Reshaping a nanobody against OsmC

The starting design was a 123-residue nanobody set against a largely helical face of the bacterial osmotically inducible protein OsmC.

Target: MKLFEGNSLKGKVGVYPLTAENLLRIGLALCTYLKLQKGMGEPLLAAKDLNFVTLSISLGFMAGGGNVLREGADVKLKWEPHGEEGRLLIEGMEEYEIKMVESIMFSRYNMPRAEGEEVGKIWIQDSSL

Starting nanobody: QVQLVESGGGLVQAGGSLRLSCAASESIFNLLAIGWFRQAPGPEREFVATIFSDDGSKYYRNSVKGRFTISRDNAKNTVYLQMNNMKPEDTAVYYCAAADLSGSSVSSLKLYWGQGTQVTVSS

Structure prediction before any mutation:
Amino acid sequence: MKLFEGNSLKGKVGVYPLTAENLLRIGLALCTYLKLQKGMGEPLLAAKDLNFVTLSISLGFMAGGGNVLREGADVKLKWEPHGEEGRLLIEGMEEYEIKMVESIMFSRYNMPRAEGEEVGKIWIQDSSL
Amino acid sequence: QVQLVESGGGLVQAGGSLRLSCAASESIFNLLAIGWFRQAPGPEREFVATIFSDDGSKYYRNSVKGRFTISRDNAKNTVYLQMNNMKPEDTAVYYCAAADLSGSSVSSLKLYWGQGTQVTVSS
């Protein structure tokens, strides 16, 4: 399956591929990739604007044990709305890395999940969400 | 156990060509992706090229696009990196790597690395 064109994913919010279930899977796969590539115990993601798309991905990222900041991480989520549709961008990653995330997502292998206190956290700095 | 073996490195003049080979065991060859990284003097390995098992898609570092070609030979369980029009900045130790996502926990995630092969491009 192919979801991304380069580092972006287009669609209508709430419709595949931008359903909550699929976005959670993307977030979990992204966390899995960062653990594999970086050898990190605590992967880090920036999501400045928290909306249906970026929050759903952030929750999947946290399920893998990753932590989400509003800013200050090399890998960043960005949502660019365009009418009823929009474009999710994952910045700070090369195209082959996006393909790795996508391939992890659709592979036969289990994506590891954190449990209890190892579930990641999100830092929200203002009242906008 | 080492299950990825690089070969084909050496000395080449600028503008020349080399072909690197990465021989993999059958169990590793069909993993998610096999690719090439390189390390010049310094701590970081940089991505060069990768080829994916599922659809054969290929990805390249921008600085090597049009000069390097990655390919796979399923009969020989081997991935190749054809390097043409080589430049002094291509000088590095080249590593073959494979990603294995078997298992159900983070501790099961593995990157397999070869031992590396030296490539030197003289001006």
């Amino acid at each position: 399956m192919k979801l991304f064109e380069g580092n972006s994913l287009k669609g209508k919010v709430g419709v595949y591929p931008l359903t909550a279930e699929n976005l959670l899977r993307i977030g979990l796969a992204l966390c899995t990739y960062l653990k594999l590539q970086k050898g990190m115990g605590e992967p880090l993601l920036a999501a400045k604007d928290l909306n249906f798309v970026t929050l759903s991905i952030s929750l999947g990222f946290m399920a893998g044990g990753g932590n989400v900041l509003r800013e200050g991480a090399d890998v960043k989520l960005k949502w660019e709305p365009h009418g009823e549709e929009g474009r999710l961008l994952i910045e700070g990653m090369e195209e082959y890395e996006i393909k790795m995330v996508e391939s992890i997502m659709f592979s036969r292998y289990n994506m590891p999940r954190a449990e209890g206190e190892e579930v990641g956290k999100i830092w929200i700095q203002d009242s906008s969400l | 156990q080492v299950q990825l073996v690089e070969s084909g490195g050496g000395l080449v003049q600028a503008g020349g060509s080399l072909r690197l080979s990465c021989a993999a065991s059958e169990s590793i060859f069909n993993l998610l992706a096999i690719g090439w990284f390189r390390q010049a003097p310094g701590p970081e390995r940089e991505f060069v090229a990768t080829i994916f098992s599922d659809d054969g898609s290929k990805y390249y570092r921008n600085s090597v696009k049009g000069r390097f070609t990655i390919s796979r030979d399923n009969a020989k369980n081997t991935v190749y990196l054809q390097m043409n029009n080589m430049k002094p900045e291509d000088t590095a130790v080249y590593y073959c790597a494979a990603a294995d996502l078997s298992g159900s926990s983070v501790s099961s995630l593995k990157l397999y690395w070869g031992q590396g092969t030296q490539v030197t491009v003289s001006s």

Numbering runs sequentially along each chain, with no antibody scheme. The nanobody's Phe37, Phe47, Thr50 and Tyr59 gathered around target Tyr96, while Asp54 and Asp55 formed salt bridges with target Lys99. Leu32 and Phe52 covered target Met100 and Ser103, and CDR3 stretched across target Leu36, Ile104 and Tyr109. All structures and binding outcomes here are computer predictions, not measurements. Each mutant was built on the best design so far, the reference.

Following L101W + S105N, the target was predicted to be bound less well than by the starting design. Leu101 had rested on target Ile104 and Tyr109, while Ser105 only grazed target Pro112. Tryptophan may have been too bulky, but no reliable pose emerged to check this.

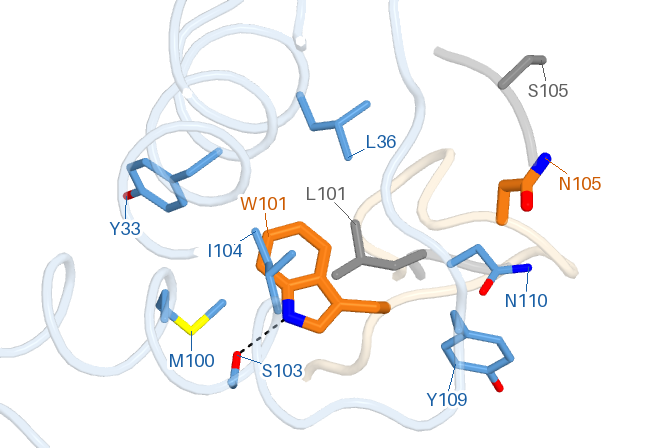
L101W + S105N near target Ile104 and Tyr109, with old side chains gray, new ones orange and target residues blue. The close-ups each come from a single predicted structure, whose polar contacts are dashed; the text goes by what most predictions agree on, which may be fewer bonds.

Predicted binding by the Y59D + L109F mutant trailed the reference badly, and its pose was uncertain. Tyr59 had lain against target Glu95, Tyr96 and Lys99, and Leu109 against target Leu36 and Pro112. Aspartate removed a ring and put negative charge near a glutamate, plausibly a double penalty.

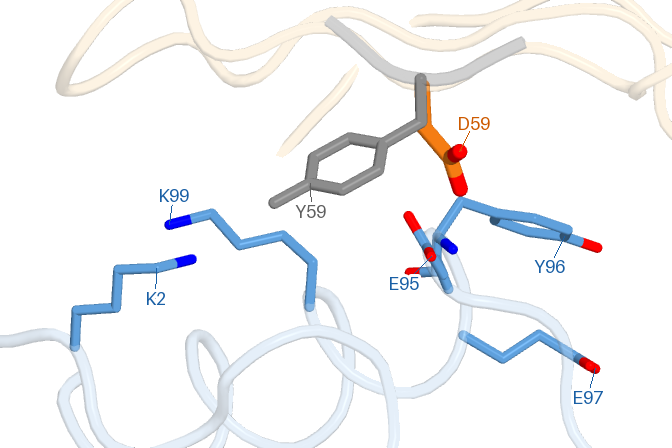
Y59D overlaid on the earlier pose, near target Glu95, Tyr96 and Lys99.

With L32F + Y59W + S104I, predicted affinity stayed about level, so the reference stood. In a shifted pose, Phe32 left target Met100 and reached target Ile104, Ser107 and Tyr109, while the nanobody's Ile104 made a backbone hydrogen bond with target Arg113. But Trp59 kept only target Lys99, and Asp55 lost its salt bridge. Gains and losses apparently cancelled.

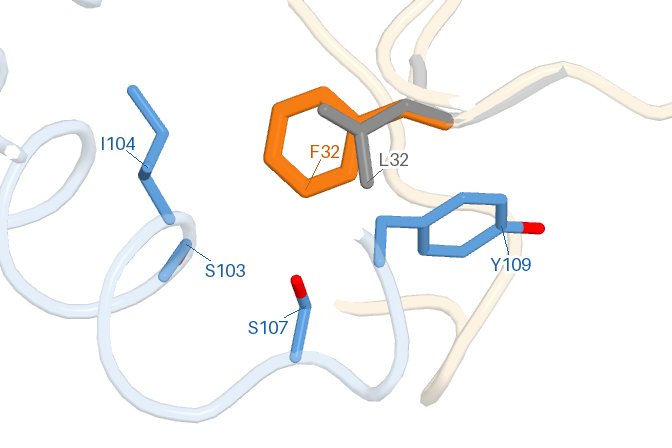
L32F by target Ser103, Ile104, Ser107 and Tyr109, with the old binder overlaid on the new pose.

For A33S + S107R + S108I, modelled binding was stronger, and this mutant became the reference. Ser108 had made no lasting contact, whereas Ile108, in a shifted pose, nestled among target Thr32, Leu36, Ile104 and Tyr109. Ser33 and Arg107 merely brushed the target, so filling that hydrophobic patch seemed the likeliest benefit.

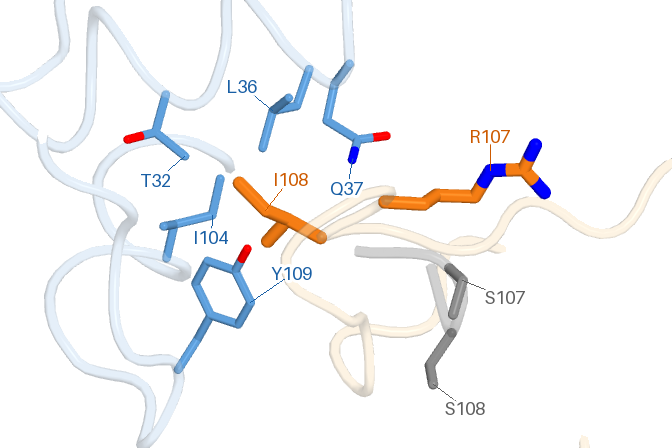
S108I and S107R near target Thr32, Leu36, Gln37, Ile104 and Tyr109, with the old binder overlaid on the new pose.

After A99V + L101F + K110S, the target was expected to be bound far less well. Ala99 had grazed target Met100, Leu101 had touched target Ser103 and Ile104, and Lys110 had no regular partner. Two nearby enlargements may have crowded CDR3, though no dependable pose was found.

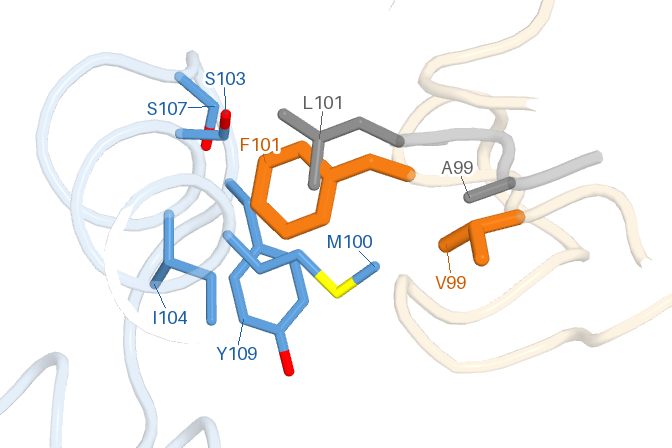
L101F and A99V near target Met100, Ser103 and Ile104.

Computed binding by F52Y + Y59K + S104H fell far behind the reference, with an unsettled pose. Phe52 had covered target Lys99 and Met100, while Ser104 was idle. Lysine at 59 discarded the ring beside target Tyr96 and may have repelled target Lys99.

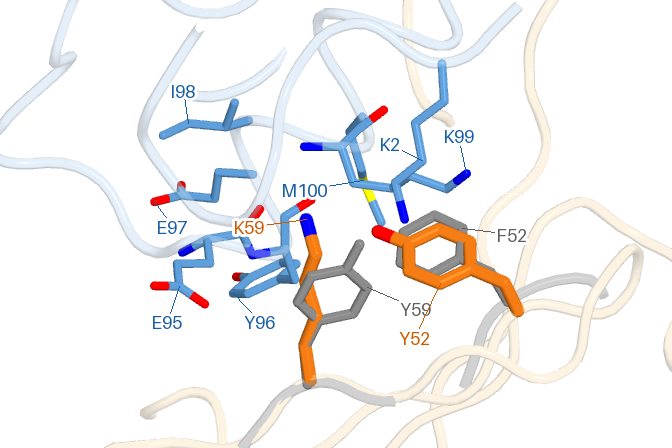
Y59K and F52Y overlaid on the earlier pose, near target Tyr96, Lys99 and Met100.

With T50F + R107N, predicted affinity rose, and both changes were kept. Thr50 had touched only target Tyr96; Phe50 also reached target Met100, and the shifted pose brought Phe52 onto target Tyr96. Asn107 only skimmed target Tyr109. The added aromatic packing perhaps outweighed the contacts that Leu101 and Ile108 lost with target Ile104.

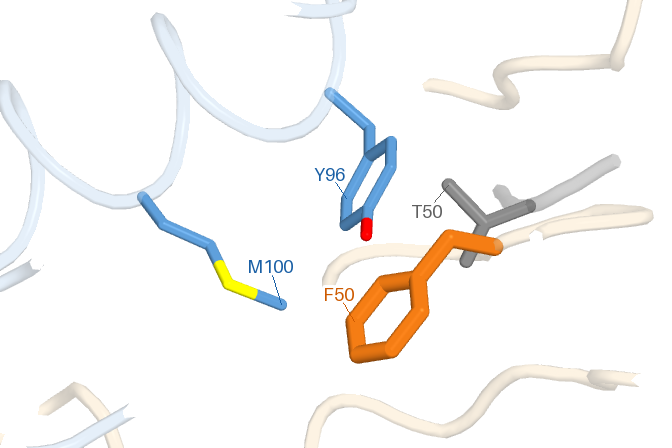
T50F beside target Tyr96 and Met100.

For Y59V + S104R, modelled binding was much weaker than the reference's. Val59 still met target Glu95 and Tyr96 but no longer target Lys99, and Phe50 and Phe52 both came off target Tyr96. Arg104 found no partner. A new salt bridge from Lys65 to target Glu95 apparently could not make up for the loosened cluster.

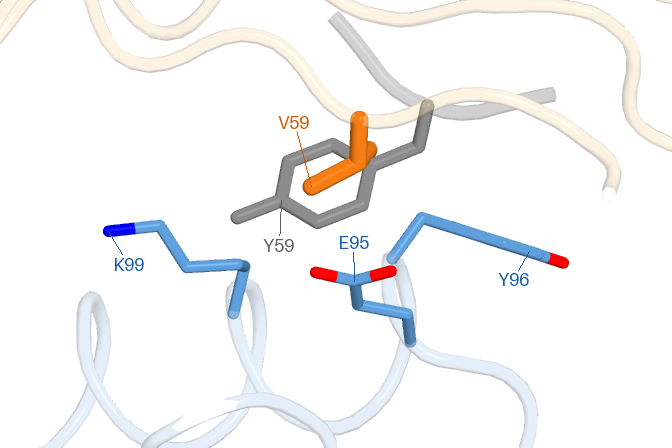
Y59V beside target Glu95, Tyr96 and Lys99.

Following D55E + I108H, the target was predicted to be held less tightly. Glutamate kept the charge of Asp55 but lost its salt bridge with target Lys99, suggesting that length mattered too. His108 gave up isoleucine's light touch on target Tyr109, and Phe50 left target Met100.

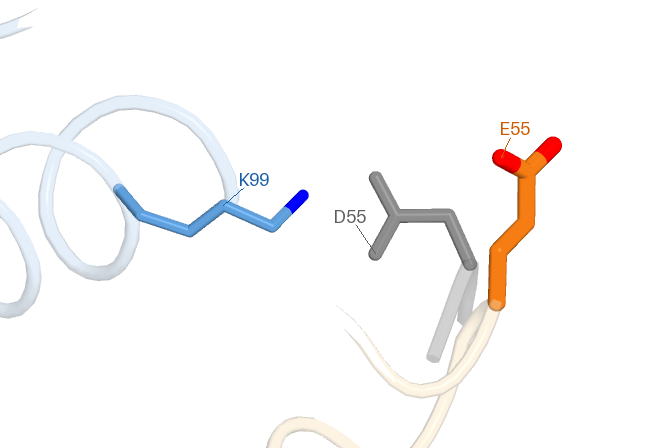
D55E beside target Lys99.

Predicted binding by Y59S + I108L lagged far behind the reference, with no trustworthy pose. Ile108 had only grazed target Tyr109 and its replacement was conservative, so suspicion fell on serine, probably too small to span target Glu95, Tyr96 and Lys99.

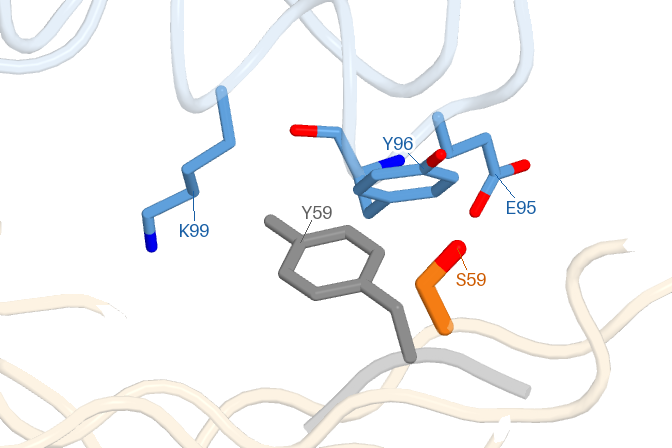
Y59S beside target Glu95, Tyr96 and Lys99.

With F50Y + Y59L, expected affinity dropped sharply, and the pose was again unresolved. Both original rings had contacted target Tyr96. Leucine offered hydrophobicity without a flat face, while the new hydroxyl at 50 may have sat poorly near target Met100.

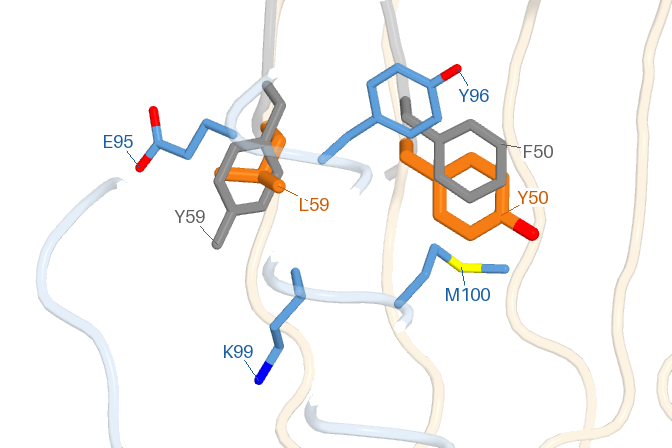
Y59L and F50Y near target Glu95, Tyr96, Lys99 and Met100.

For L111E alone, modelled binding was stronger, giving a new reference. Leu111 had leaned on target Gln37, whereas Glu111 held no persistent contact. Meanwhile Ile108 settled on target Leu36 and Gln37, and Val106 on target Tyr109, although Leu109 left target Ile104. The benefit may have come indirectly, through CDR3 rearranging.

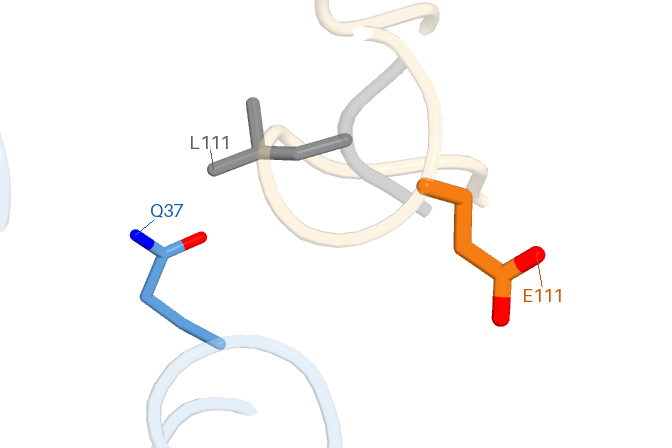
L111E beside target Gln37.

After A99V + L101F + N107R, the target was predicted to be bound less well. Val99 pressed on target Met100, Phe101 added target Ile104 to leucine's contacts, and position 107 stayed unengaged. However, Leu109 lost a backbone hydrogen bond to target Gln37, and Phe47 left target Glu94. Local packing seemingly came at a cost elsewhere.

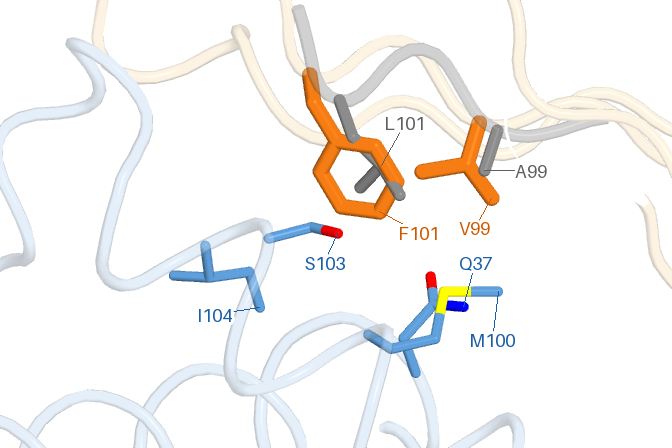
L101F and A99V near target Gln37, Met100, Ser103 and Ile104.

Computed binding by Y59D + V106I + L109E fell far short of the reference, and no convincing pose remained. Val106 had touched target Ile104 and Tyr109, and Leu109 target Gln37 and Met100. Besides removing the Tyr59 ring, this mutant put a charge where leucine had met methionine, probably a poor match.

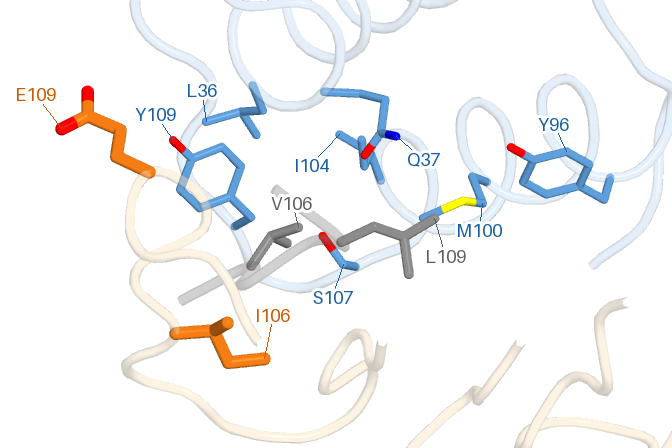
V106I and L109E overlaid on the earlier pose, near target Gln37, Met100, Ile104 and Tyr109.

With F29S + F50T + L101F, predicted affinity increased, and all three changes were kept. Position 29 made no steady contact either way, and the restored Thr50 still touched target Tyr96. As the pose shifted, Phe101 left target Met100 and spread across target Ser103, Ile104, Ser107 and Tyr109, while Leu32 regained target Met100 and Ser103. Both earlier Phe101 mutants had carried Val99, so the ring's value may depend on its neighbours.

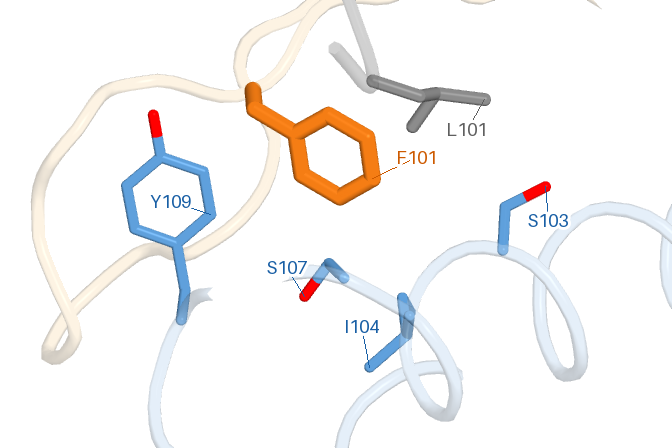
L101F by target Ser103, Ile104, Ser107 and Tyr109, with the old binder overlaid on the new pose.

That mutant was the best overall, with a confidently modelled interface and far better predicted binding than the start. It carried F29S + A33S + L101F + S107N + S108I + L111E.

Final nanobody: QVQLVESGGGLVQAGGSLRLSCAASESISNLLSIGWFRQAPGPEREFVATIFSDDGSKYYRNSVKGRFTISRDNAKNTVYLQMNNMKPEDTAVYYCAAADFSGSSVNILKEYWGQGTQVTVSS

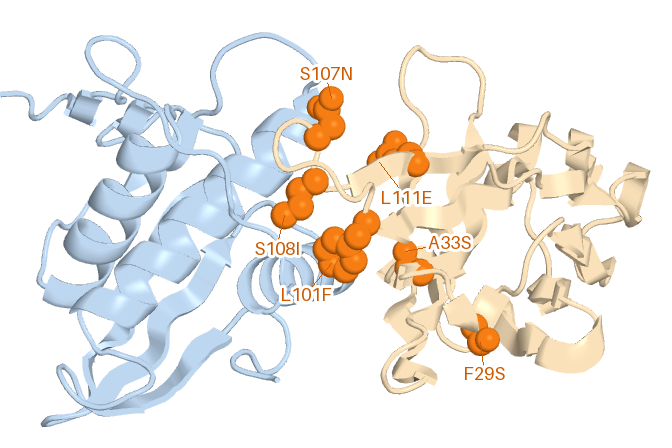
The final complex, with the target pale blue, the binder pale orange and side chains that differ from the start as orange spheres.

So what does this target want? The predictions favor an aromatic cluster around target Tyr96, built from the nanobody's Phe37, Phe47, Phe52 and Tyr59, with either threonine or phenylalanine at 50. They favor aspartates at 54 and 55 facing target Lys99. Across target Leu36, Met100, Ile104 and Tyr109, they favor hydrophobic side chains: Leu32, Phe101, Ile108 and Leu109. At 111 they prefer glutamate, which in the final model hydrogen-bonded to target Gln37.

Above all, they argue against losing the ring at 59, since every non-aromatic replacement came with much weaker predicted binding. Valine at 99, glutamate at 55, tryptophan at 101 and replacements of Leu109 also look risky, though each of these warnings rests on mutants carrying other changes too.